The target is Acylphosphatase from Beijerinckiaceae, and the binder is a minibinder of 92 residues.

Target sequence: MTGAKWIVRVRIGGRVQGVGFRAWTEKEANARGIEGWVRNRSNGEVEALFAGPRDAVEALCAACWRGPAHAWVESVEIVEADAATLGGRSVGSGFRQIATI

Starting binder sequence, the first template: MTLEEALEKIRKHDIRLGKPMVTDEGIVLISPPVEVEGIRYMLFVFKEKDGLVDLNIIMVSRDEIRPARERVSREEAERLLGEELARKVFSQ

Predicted structure:
Amino acid sequence: MTGAKWIVRVRIGGRVQGVGFRAWTEKEANARGIEGWVRNRSNGEVEALFAGPRDAVEALCAACWRGPAHAWVESVEIVEADAATLGGRSVGSGFRQIATI
Amino acid sequence: MTLEEALEKIRKHDIRLGKPMVTDEGIVLISPPVEVEGIRYMLFVFKEKDGLVDLNIIMVSRDEIRPARERVSREEAERLLGEELARKVFSQ
């Protein structure tokens, strides 16, 4: 039972809003069994929280450098986060898009 | 491509590791991508509490995301990473 999830907060910069980034992230996270959320930030970034097995989270973080076909990603910043950063969502609620802030 | 082959592609470059992320199970080190011939390589190093090292390179191209991953002894990790990168991983 030591398969504790690795929880990271990810900030994605570049031309990443208005290109389907959040929908792409949701699809990829669900396909990998990753829980969490993704949202736009008013500063132009996409922000996400990924919680899941380390290898799956690592793969999704790397995939963010490509993103969906029309994105132009300039940065992906990854920091460790704890369960309090799940944005008020219950653990086990899957992965979804949440409101822009 | 094997982990050793992928590491050989990128260790000629100046690889900067981010701040260590300390977890309950060990320490994670992450490189920003290194681009070689149109492929972006990200290195994830997980130094386990038991002394083993999980080396994972994720190769991102236009059409594919492919991992190359091995869990090895520290000694083998040092060999695979090469002197300069191993020093960054183990002597911080």
């Amino acid at each position: 039972m030591t398969g504790a999830k690795w929880i990271v907060r990810v900030r994605i910069g570049g031309r990443v809003q208005g290109v389907g980034f959040r929908a792409w992230t949701e699809k990829e996270a669900n396909a990998r069994g990753i829980e969490g959320w993704v949202r736009n930030r008013s500063n132009g970034e996409v922000e996400a929280l990924f919680a899941g097995p380390r290898d799956a989270v690592e793969a999704l973080c790397a995939a963010c450098w490509r993103g969906p076909a029309h994105a132009w990603v300039e940065s992906v910043e990854i920091v460790e986060a704890d369960a309090a950063t799940l944005g008020g969502r219950s653990v086990g609620s899957g992965f979804r898009q949440i409101a822009t802030i | 491509m094997t982990l050793e082959e992928a590491l050989e592609k990128i260790r000629k470059h100046d690889i900067r590791l981010g701040k260590p992320m300390v977890t309950d199970e060990g320490i994670v080190l992450i490189s920003p991508p290194v681009e070689v011939e149109g492929i972006r390589y990200m290195l994830f190093v997980f130094k386990e509490k038991d002394g083993l090292v999980d080396l994972n390179i994720i190769m991102v191209s236009r059409d594919e995301i492919r991992p190359a991953r091995e869990r090895v002894s520290r000694e083998e990790a040092e060999r695979l990473l090469g002197e300069e990168l191993a020093r960054k991983v183990f002597s911080q």

Both the interfaces and the binding effects described here are computed, the effects by scoring model-built complexes, and none has been measured.

Problem: Position 56 of the binder lies in strand 4. What does the mutation Asn56Ser do to the starting design?

Solution: Computed binding goes down sharply, so the template stays as it is. In the template, Asn56 hydrogen-bonds to the target's Glu58. With Ser56, the model no longer settles on a dependable placement of the binder, so there are no new contacts to read. Serine is polar too but shorter, and its shorter reach may be part of the cause.

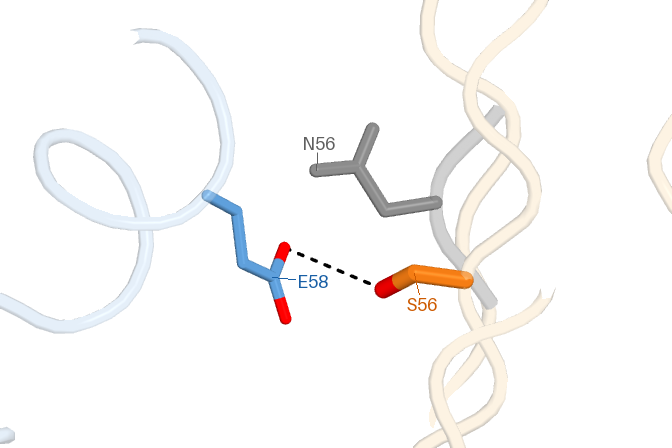
Close-up of Asn56Ser with the target's Glu58; the old side chain is gray, the new one orange and the target's residues blue. In every panel, a dashed line is a polar contact in that particular model; only those that persist from model to model count as bonds in the text.

Problem: Four mutations now go in together: Thr23Asn and Pro32Glu in loops, Phe46Tyr in strand 3 and, again, Asn56Ser. How does this variant compare with the template?

Solution: It is predicted to bind better, and all four mutations are carried forward. Thr23 only brushes the target's Trp6 and Glu80, whereas Asn23 hydrogen-bonds to Glu80 and lies against it. Phe46 rests on the target's Arg54; Tyr46 keeps that contact and adds packing and a hydrogen bond to Glu58. Ser56 now hydrogen-bonds to Glu58 as Asn56 did, and residue 32 has no lasting contact either way. A likely reason for the gain is the added polar groups facing an acidic stretch of the target, but the four effects cannot be separated.

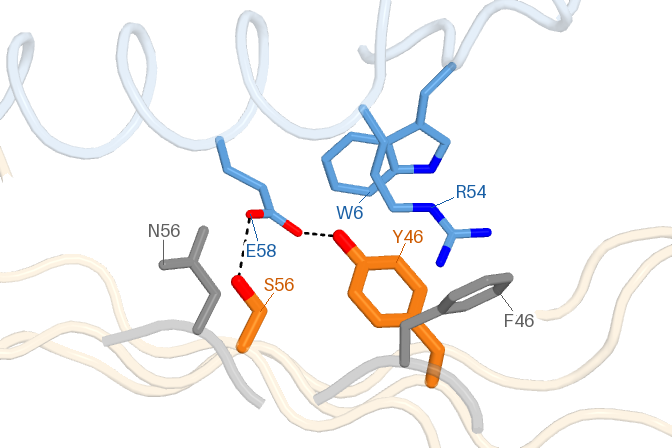
Close-up of Phe46Tyr and Asn56Ser with the target's Trp6, Arg54 and Glu58.

Problem: The next variant combines Asn23Thr and Pro33Ala in loops with Tyr41Val and Tyr46Lys in strand 3. Does the new template gain from them?

Solution: No, predicted affinity falls steeply and the template is kept. In it, Asn23 holds Glu80, Pro33 lies against the target's Trp65, Tyr46 engages Arg54 and Glu58, and Tyr41 has no steady contact. The variant has no trustworthy modelled pose, so the fate of each contact is unknown. Lys46 would bring positive charge near the positive Arg54, which may hurt, though nothing here isolates it.

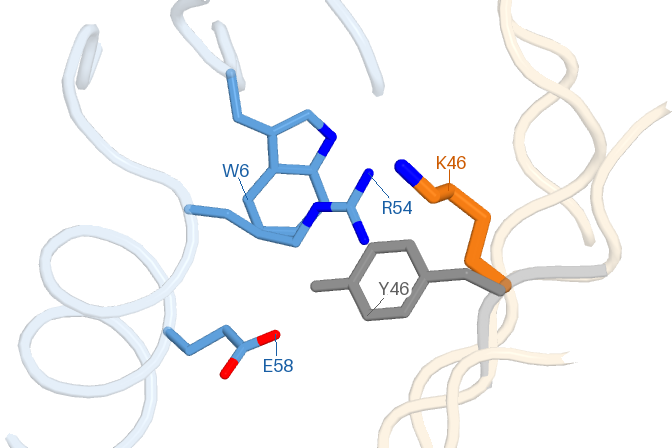
Close-up of Tyr46Lys, laid onto the earlier design's pose, with the target's Trp6, Arg54 and Glu58.

Problem: Now strand 3 changes at a single position, by Tyr46Asn. What follows?

Solution: The variant scores below the template, which stays in place. Asn46 still touches Arg54 but loses both the packing and the hydrogen bond that Tyr46 has with Glu58. Farther away, Asn23 lets go of Glu80 and the binder's Arg69 loses its salt bridge with Glu58, while Val28 and Ile65 pick up contacts with Trp6 and Arg66. Asparagine is polar but smaller than tyrosine and not aromatic, which probably explains the local loss.

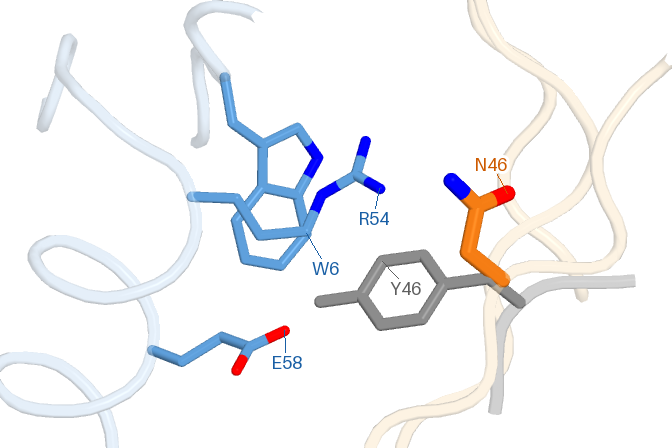
Close-up of Tyr46Asn with the target's Trp6, Arg54 and Glu58.

Problem: Three mutations come together: Pro33Lys in a loop, Val60Ile in strand 4 and Ile65Leu in strand 5. Is this a better set?

Solution: It is predicted to bind far worse, and the template does not change. Locally, little seems to be lost: Lys33 still lies against Trp65, Ile60 adds Trp65 to its contact with Ala62, and Leu65 adds Ala62 to its contact with Ala63. The losses are elsewhere, in Asn23's hold on Glu80 and the hydrogen bond from Ser61's backbone to the target's Arg66. Those losses fit the direction of the result, but the contacts do not show which mutation is to blame.

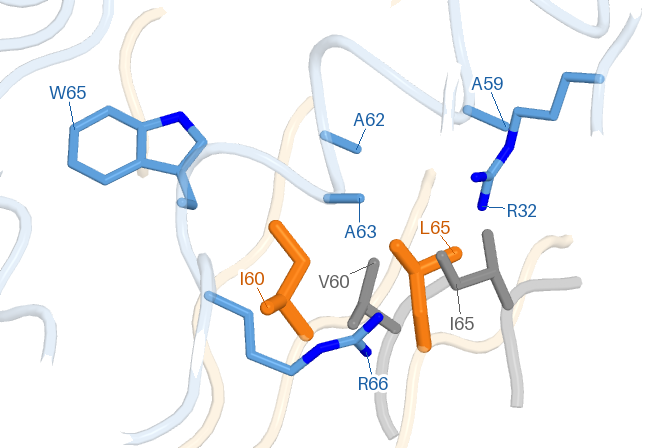
Close-up of Ile65Leu and Val60Ile with the target's Arg32, Ala59, Ala62, Ala63, Trp65 and Arg66.

Problem: What happens with Tyr46Phe and Glu48His in strand 3, Ile58Met in strand 4 and Ile65Ser in strand 5, all at once?

Solution: Computed binding goes down, and none of the four is kept. Phe46 still packs against Arg54 but no longer reaches Glu58, and Ser65 gives up Ile65's contact with Ala63. His48 loses a contact that was marginal to begin with. Met58, by contrast, touches Glu58, Ala59 and Ala62, one residue more than Ile58. Arg69's salt bridge with Glu58 also goes. Phenylalanine has no hydroxyl group, so the missing hydrogen bond at position 46 is expected, but its share of the drop is unknown.

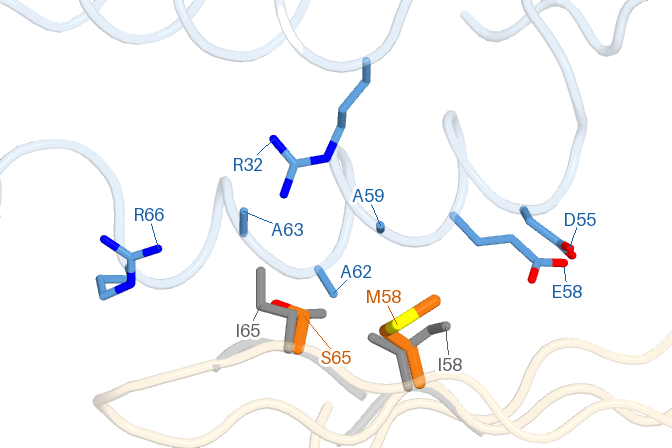
Close-up of Ile58Met and Ile65Ser with the target's Arg32, Asp55, Glu58, Ala59, Ala62, Ala63 and Arg66.

Problem: Position 58, in the middle of strand 4, takes a large aromatic residue through Ile58Tyr. Is bigger better?

Solution: Not by prediction: the variant ranks lower, and Ile58 remains. This is surprising from the contacts alone, since Ile58 packs on Glu58 and Ala62, while Tyr58 touches those and Ala59 and also hydrogen-bonds to Glu58 and to the backbone of Asp55. The one recorded loss is Asn23's hydrogen bond to Glu80. Tyrosine's greater bulk may carry a cost that a list of contacts does not show.

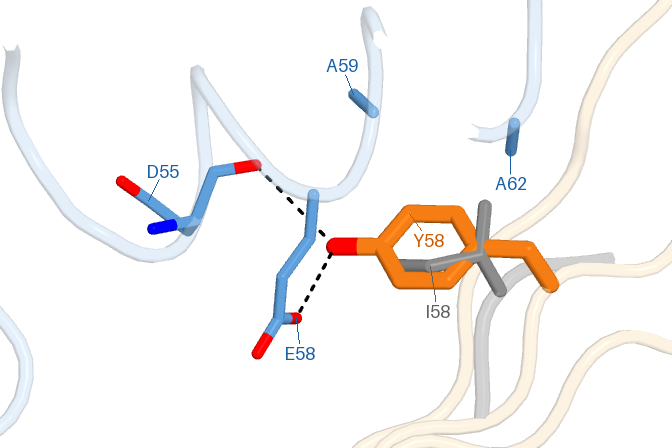
Close-up of Ile58Tyr with the target's Asp55, Glu58, Ala59 and Ala62.

Problem: In strand 3, Glu48Arg reverses a charge. How does the template respond?

Solution: Predicted affinity falls, so Glu48 stays. Glu48 only grazes the target's Arg54, and Arg48 makes no lasting contact at all. Nearby, the binder's Glu25 loses its salt bridge with Arg54, although Met21 gains Trp6 and Arg69 gains Asp55. A second positive charge close to Arg54 is a plausible reason for the drop.

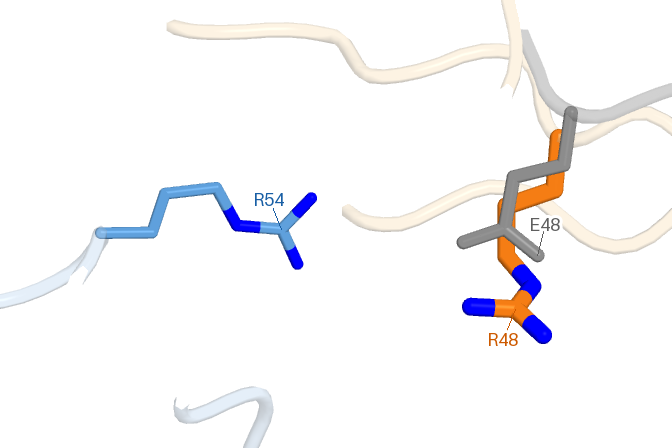
Close-up of Glu48Arg with the target's Arg54.

Problem: Pro33Ala is now tried by itself in its loop. Does the mutation matter?

Solution: Yes, and the drop in computed binding is large; the template keeps Pro33. Ala33 still touches Trp65, as Pro33 does, yet Asn23 loses both its hydrogen bond and its packing on Glu80. Alanine is smaller and offers the aromatic Trp65 less nonpolar surface, which may contribute, but the contacts do not fully account for so large an effect.

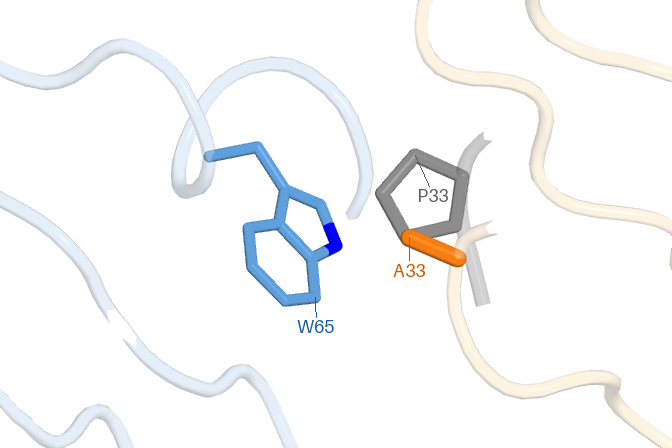
Close-up of Pro33Ala with the target's Trp65.

Problem: Strand 1 receives a proline through Ile30Pro. What is the effect?

Solution: The variant scores far below the template and is set aside. Ile30 packs on Trp6 and Ile78 of the target; Pro30 loses Trp6 and has only a faint contact with Ile78. Asn23's contacts with Glu80 vanish as well, while Met21 gains Trp6. Proline generally fits poorly within a strand, so a disturbed strand is a reasonable inference.

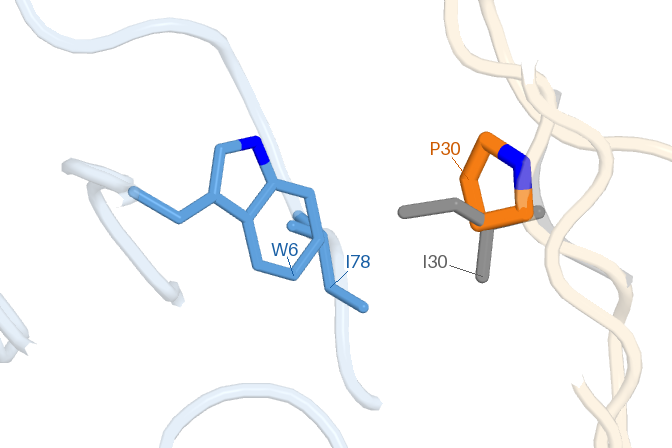
Close-up of Ile30Pro with the target's Trp6 and Ile78.

Problem: Also in strand 1, Val28Ile makes a small nonpolar side chain slightly larger. Does it help?

Solution: It is predicted to bind better, and Ile28 joins the template. Val28 hardly meets Trp6, whereas Ile28 packs on both Trp6 and Glu80. The extra carbon probably gives enough added nonpolar surface to cover Trp6 more fully. As this is the only mutation, the gain can be assigned to it.

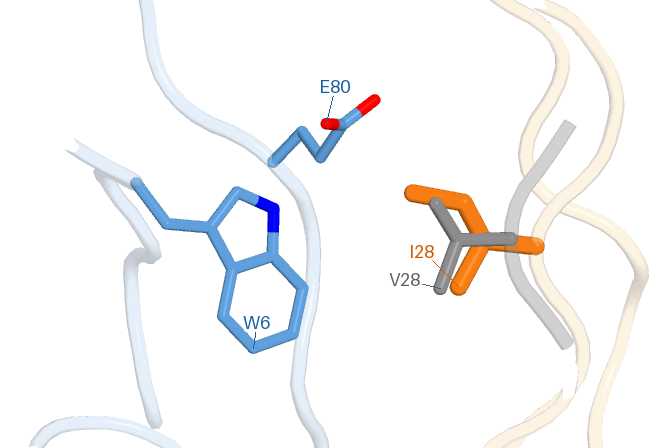
Close-up of Val28Ile with the target's Trp6 and Glu80.

Problem: Three nonpolar residues change together: Met21Arg and Pro33Ala in loops, and Ile30Ala in strand 1. What becomes of the interface?

Solution: Computed binding drops greatly, and the template is unchanged. There, Met21 packs on Val79 and Glu80, Ile30 on Ile78 and Pro33 on Trp65. The variant gives no reliable pose in which to look for replacements. All three mutations remove nonpolar surface, a likely common cause, but their shares cannot be told apart.

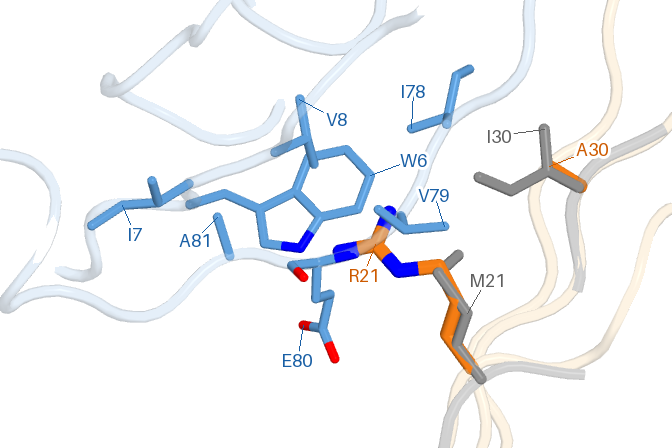
Close-up of Met21Arg and Ile30Ala, laid onto the earlier design's pose, with the target's Trp6, Ile7, Val8, Ile78, Val79, Glu80 and Ala81.

Problem: Phe44Leu replaces an aromatic residue in strand 3 with a nonpolar, non-aromatic one. Is leucine an adequate stand-in?

Solution: Predicted affinity falls severely, so Phe44 stays. It packs on Trp6 and Glu58, bridging two parts of the target's surface. With Leu44, the model finds no placement it can trust. Leucine is smaller and lacks the aromatic ring, and the likely inference is that it fills this spot poorly.

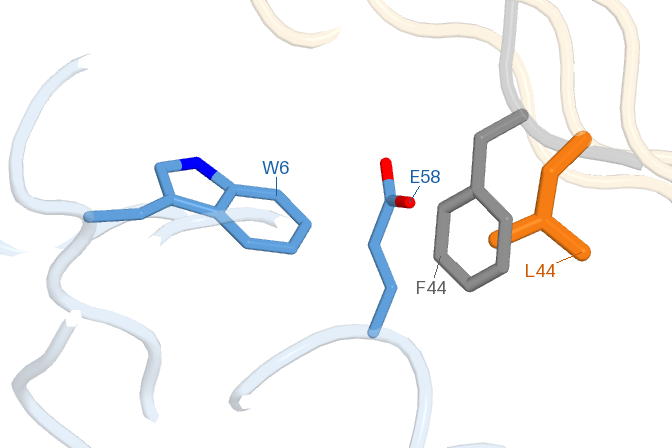
Close-up of Phe44Leu with the target's Trp6 and Glu58.

Problem: Consider Ile28Asp in strand 1, Phe44Ala and Tyr46Phe in strand 3, and Ile58Val in strand 4, made together. How does this variant fare?

Solution: It ranks far below the template, and all four are dropped. The template's Ile28 covers Trp6 and Glu80, Phe44 meets Trp6 and Glu58, Tyr46 engages Arg54 and Glu58, and Ile58 packs on Glu58 and Ala62. No dependable pose remains to show what replaces them. Asp28 would put negative charge near the negative Glu80, one plausible problem among several.

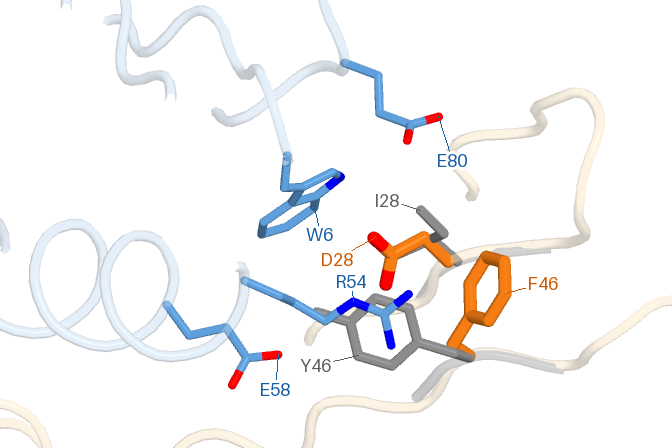
Close-up of Ile28Asp and Tyr46Phe, laid onto the earlier design's pose, with the target's Trp6, Arg54, Glu58 and Glu80.

Problem: Glu35Ser in strand 2, Glu48Tyr in strand 3 and Glu64Asp in strand 5 each alter an acidic residue. What do they do as a set?

Solution: The variant scores above the template, and all three mutations are carried forward. None of the old residues has a steady contact. Tyr48 now hydrogen-bonds to Arg54, Asp64 makes slight contact with Arg66, and Ser35 stays clear of the target. Arg62's backbone also gains a hydrogen bond to Arg66, and Arg69's side chain gains one to the backbone of Asp55, though the binder's Arg71 comes close to the like-charged Arg54. Tyr48's polar, uncharged hydroxyl suits Arg54 and may help, but the gain belongs to the set.

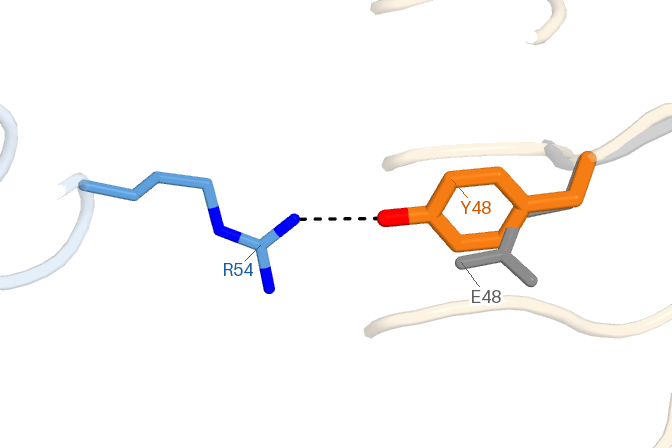
Close-up of Glu48Tyr with the target's Arg54.

Problem: Ser61Asp, at the end of strand 4, places a negative charge near the target's positive Arg66. Does the charge pay off?

Solution: By prediction it does not; the variant binds worse, and Ser61 is retained. Ser61's backbone hydrogen-bonds to Arg66, while Asp61 has only a weak contact there. The whole pose shifts: Phe44 loses Trp6 and Arg62 loses Arg66, while Met21 gains Trp6 and Ile78. Opposite charges alone would suggest a gain, so the cost probably lies in the shift, whose cause the contacts do not reveal.

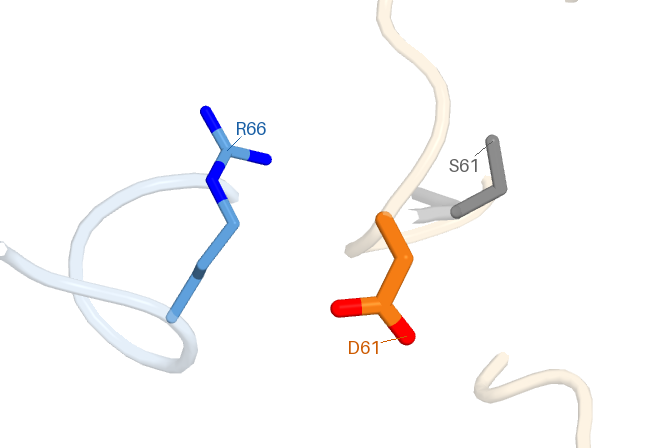
Close-up of Ser61Asp with the target's Arg66.

Problem: The last variant joins Ile28Phe in strand 1, Arg40Asn in strand 3 and Asp54Ser in strand 4. Is it an advance?

Solution: Computed binding is far lower, and the template stands. Phe28 keeps Trp6 but loses Glu80, Asn40 gives up a faint contact with Trp65 and Arg66, and Ser54 barely meets Arg54, where Asp54 forms a salt bridge. The pose shifts too, costing Asn23 its hold on Glu80 and Phe44 its contact with Trp6. Serine has no charge to offer Arg54, a likely contributor, though the three mutations are not separated.

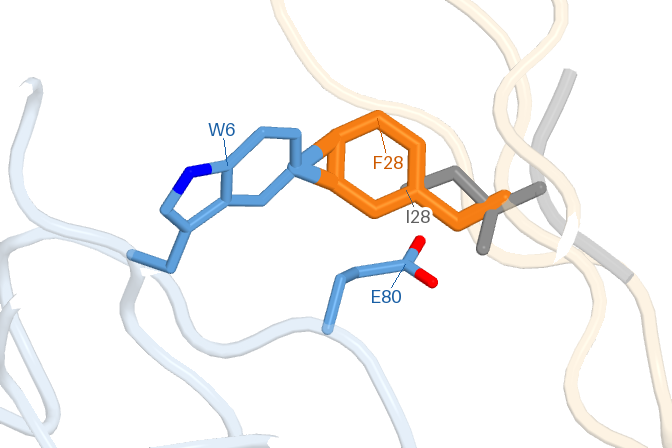
Close-up of Ile28Phe with the target's Trp6 and Glu80.

The best design overall is therefore the template that holds Thr23Asn, Pro32Glu, Phe46Tyr, Asn56Ser, Val28Ile, Glu35Ser, Glu48Tyr and Glu64Asp. It is predicted to bind far better than the starting design.

Final binder sequence: MTLEEALEKIRKHDIRLGKPMVNDEGIILISEPVSVEGIRYMLFVYKYKDGLVDLSIIMVSRDDIRPARERVSREEAERLLGEELARKVFSQ

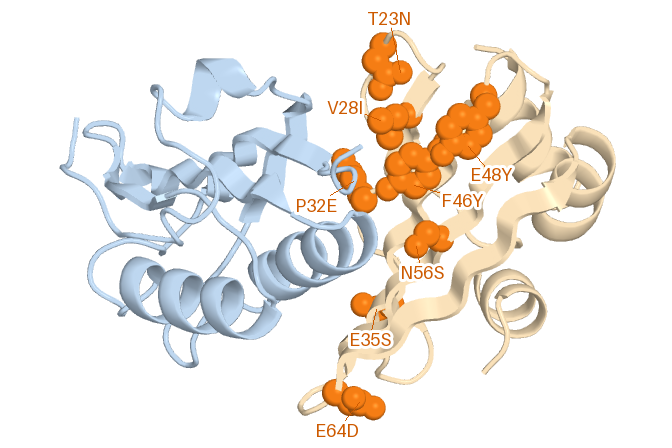
The whole final complex, with the target pale blue, the binder pale orange and the side chains that differ from the start shown as orange spheres.

What does this target want from a binder? Around Trp6, Ile78 and Trp65, the predictions favor well-fitted nonpolar side chains: isoleucine at 28 and 30, phenylalanine at 44 and proline at 33. Single mutations support each of these, with large losses for Ile30Pro, Phe44Leu and Pro33Ala. Met21 belongs to the same surface, but was changed only in company.

Around Arg54 and Glu58, they favor tyrosine at 46, which can pack and hydrogen-bond at once; asparagine there is worse on its own. Position 48 should avoid arginine, while tyrosine is promising but untested alone. Asp54 offers Arg54 an opposite charge, and Asn23 holds Glu80, a contact missing from several weaker variants.

Near the target's Ala62, isoleucine at 58 is favored over the bulkier tyrosine, and Ser61 over aspartate beside Arg66. More contacts, or a seemingly matched charge, do not guarantee a better prediction. Context matters as well: Asn56Ser is strongly unfavorable alone in the starting design, yet is part of a set that improves it.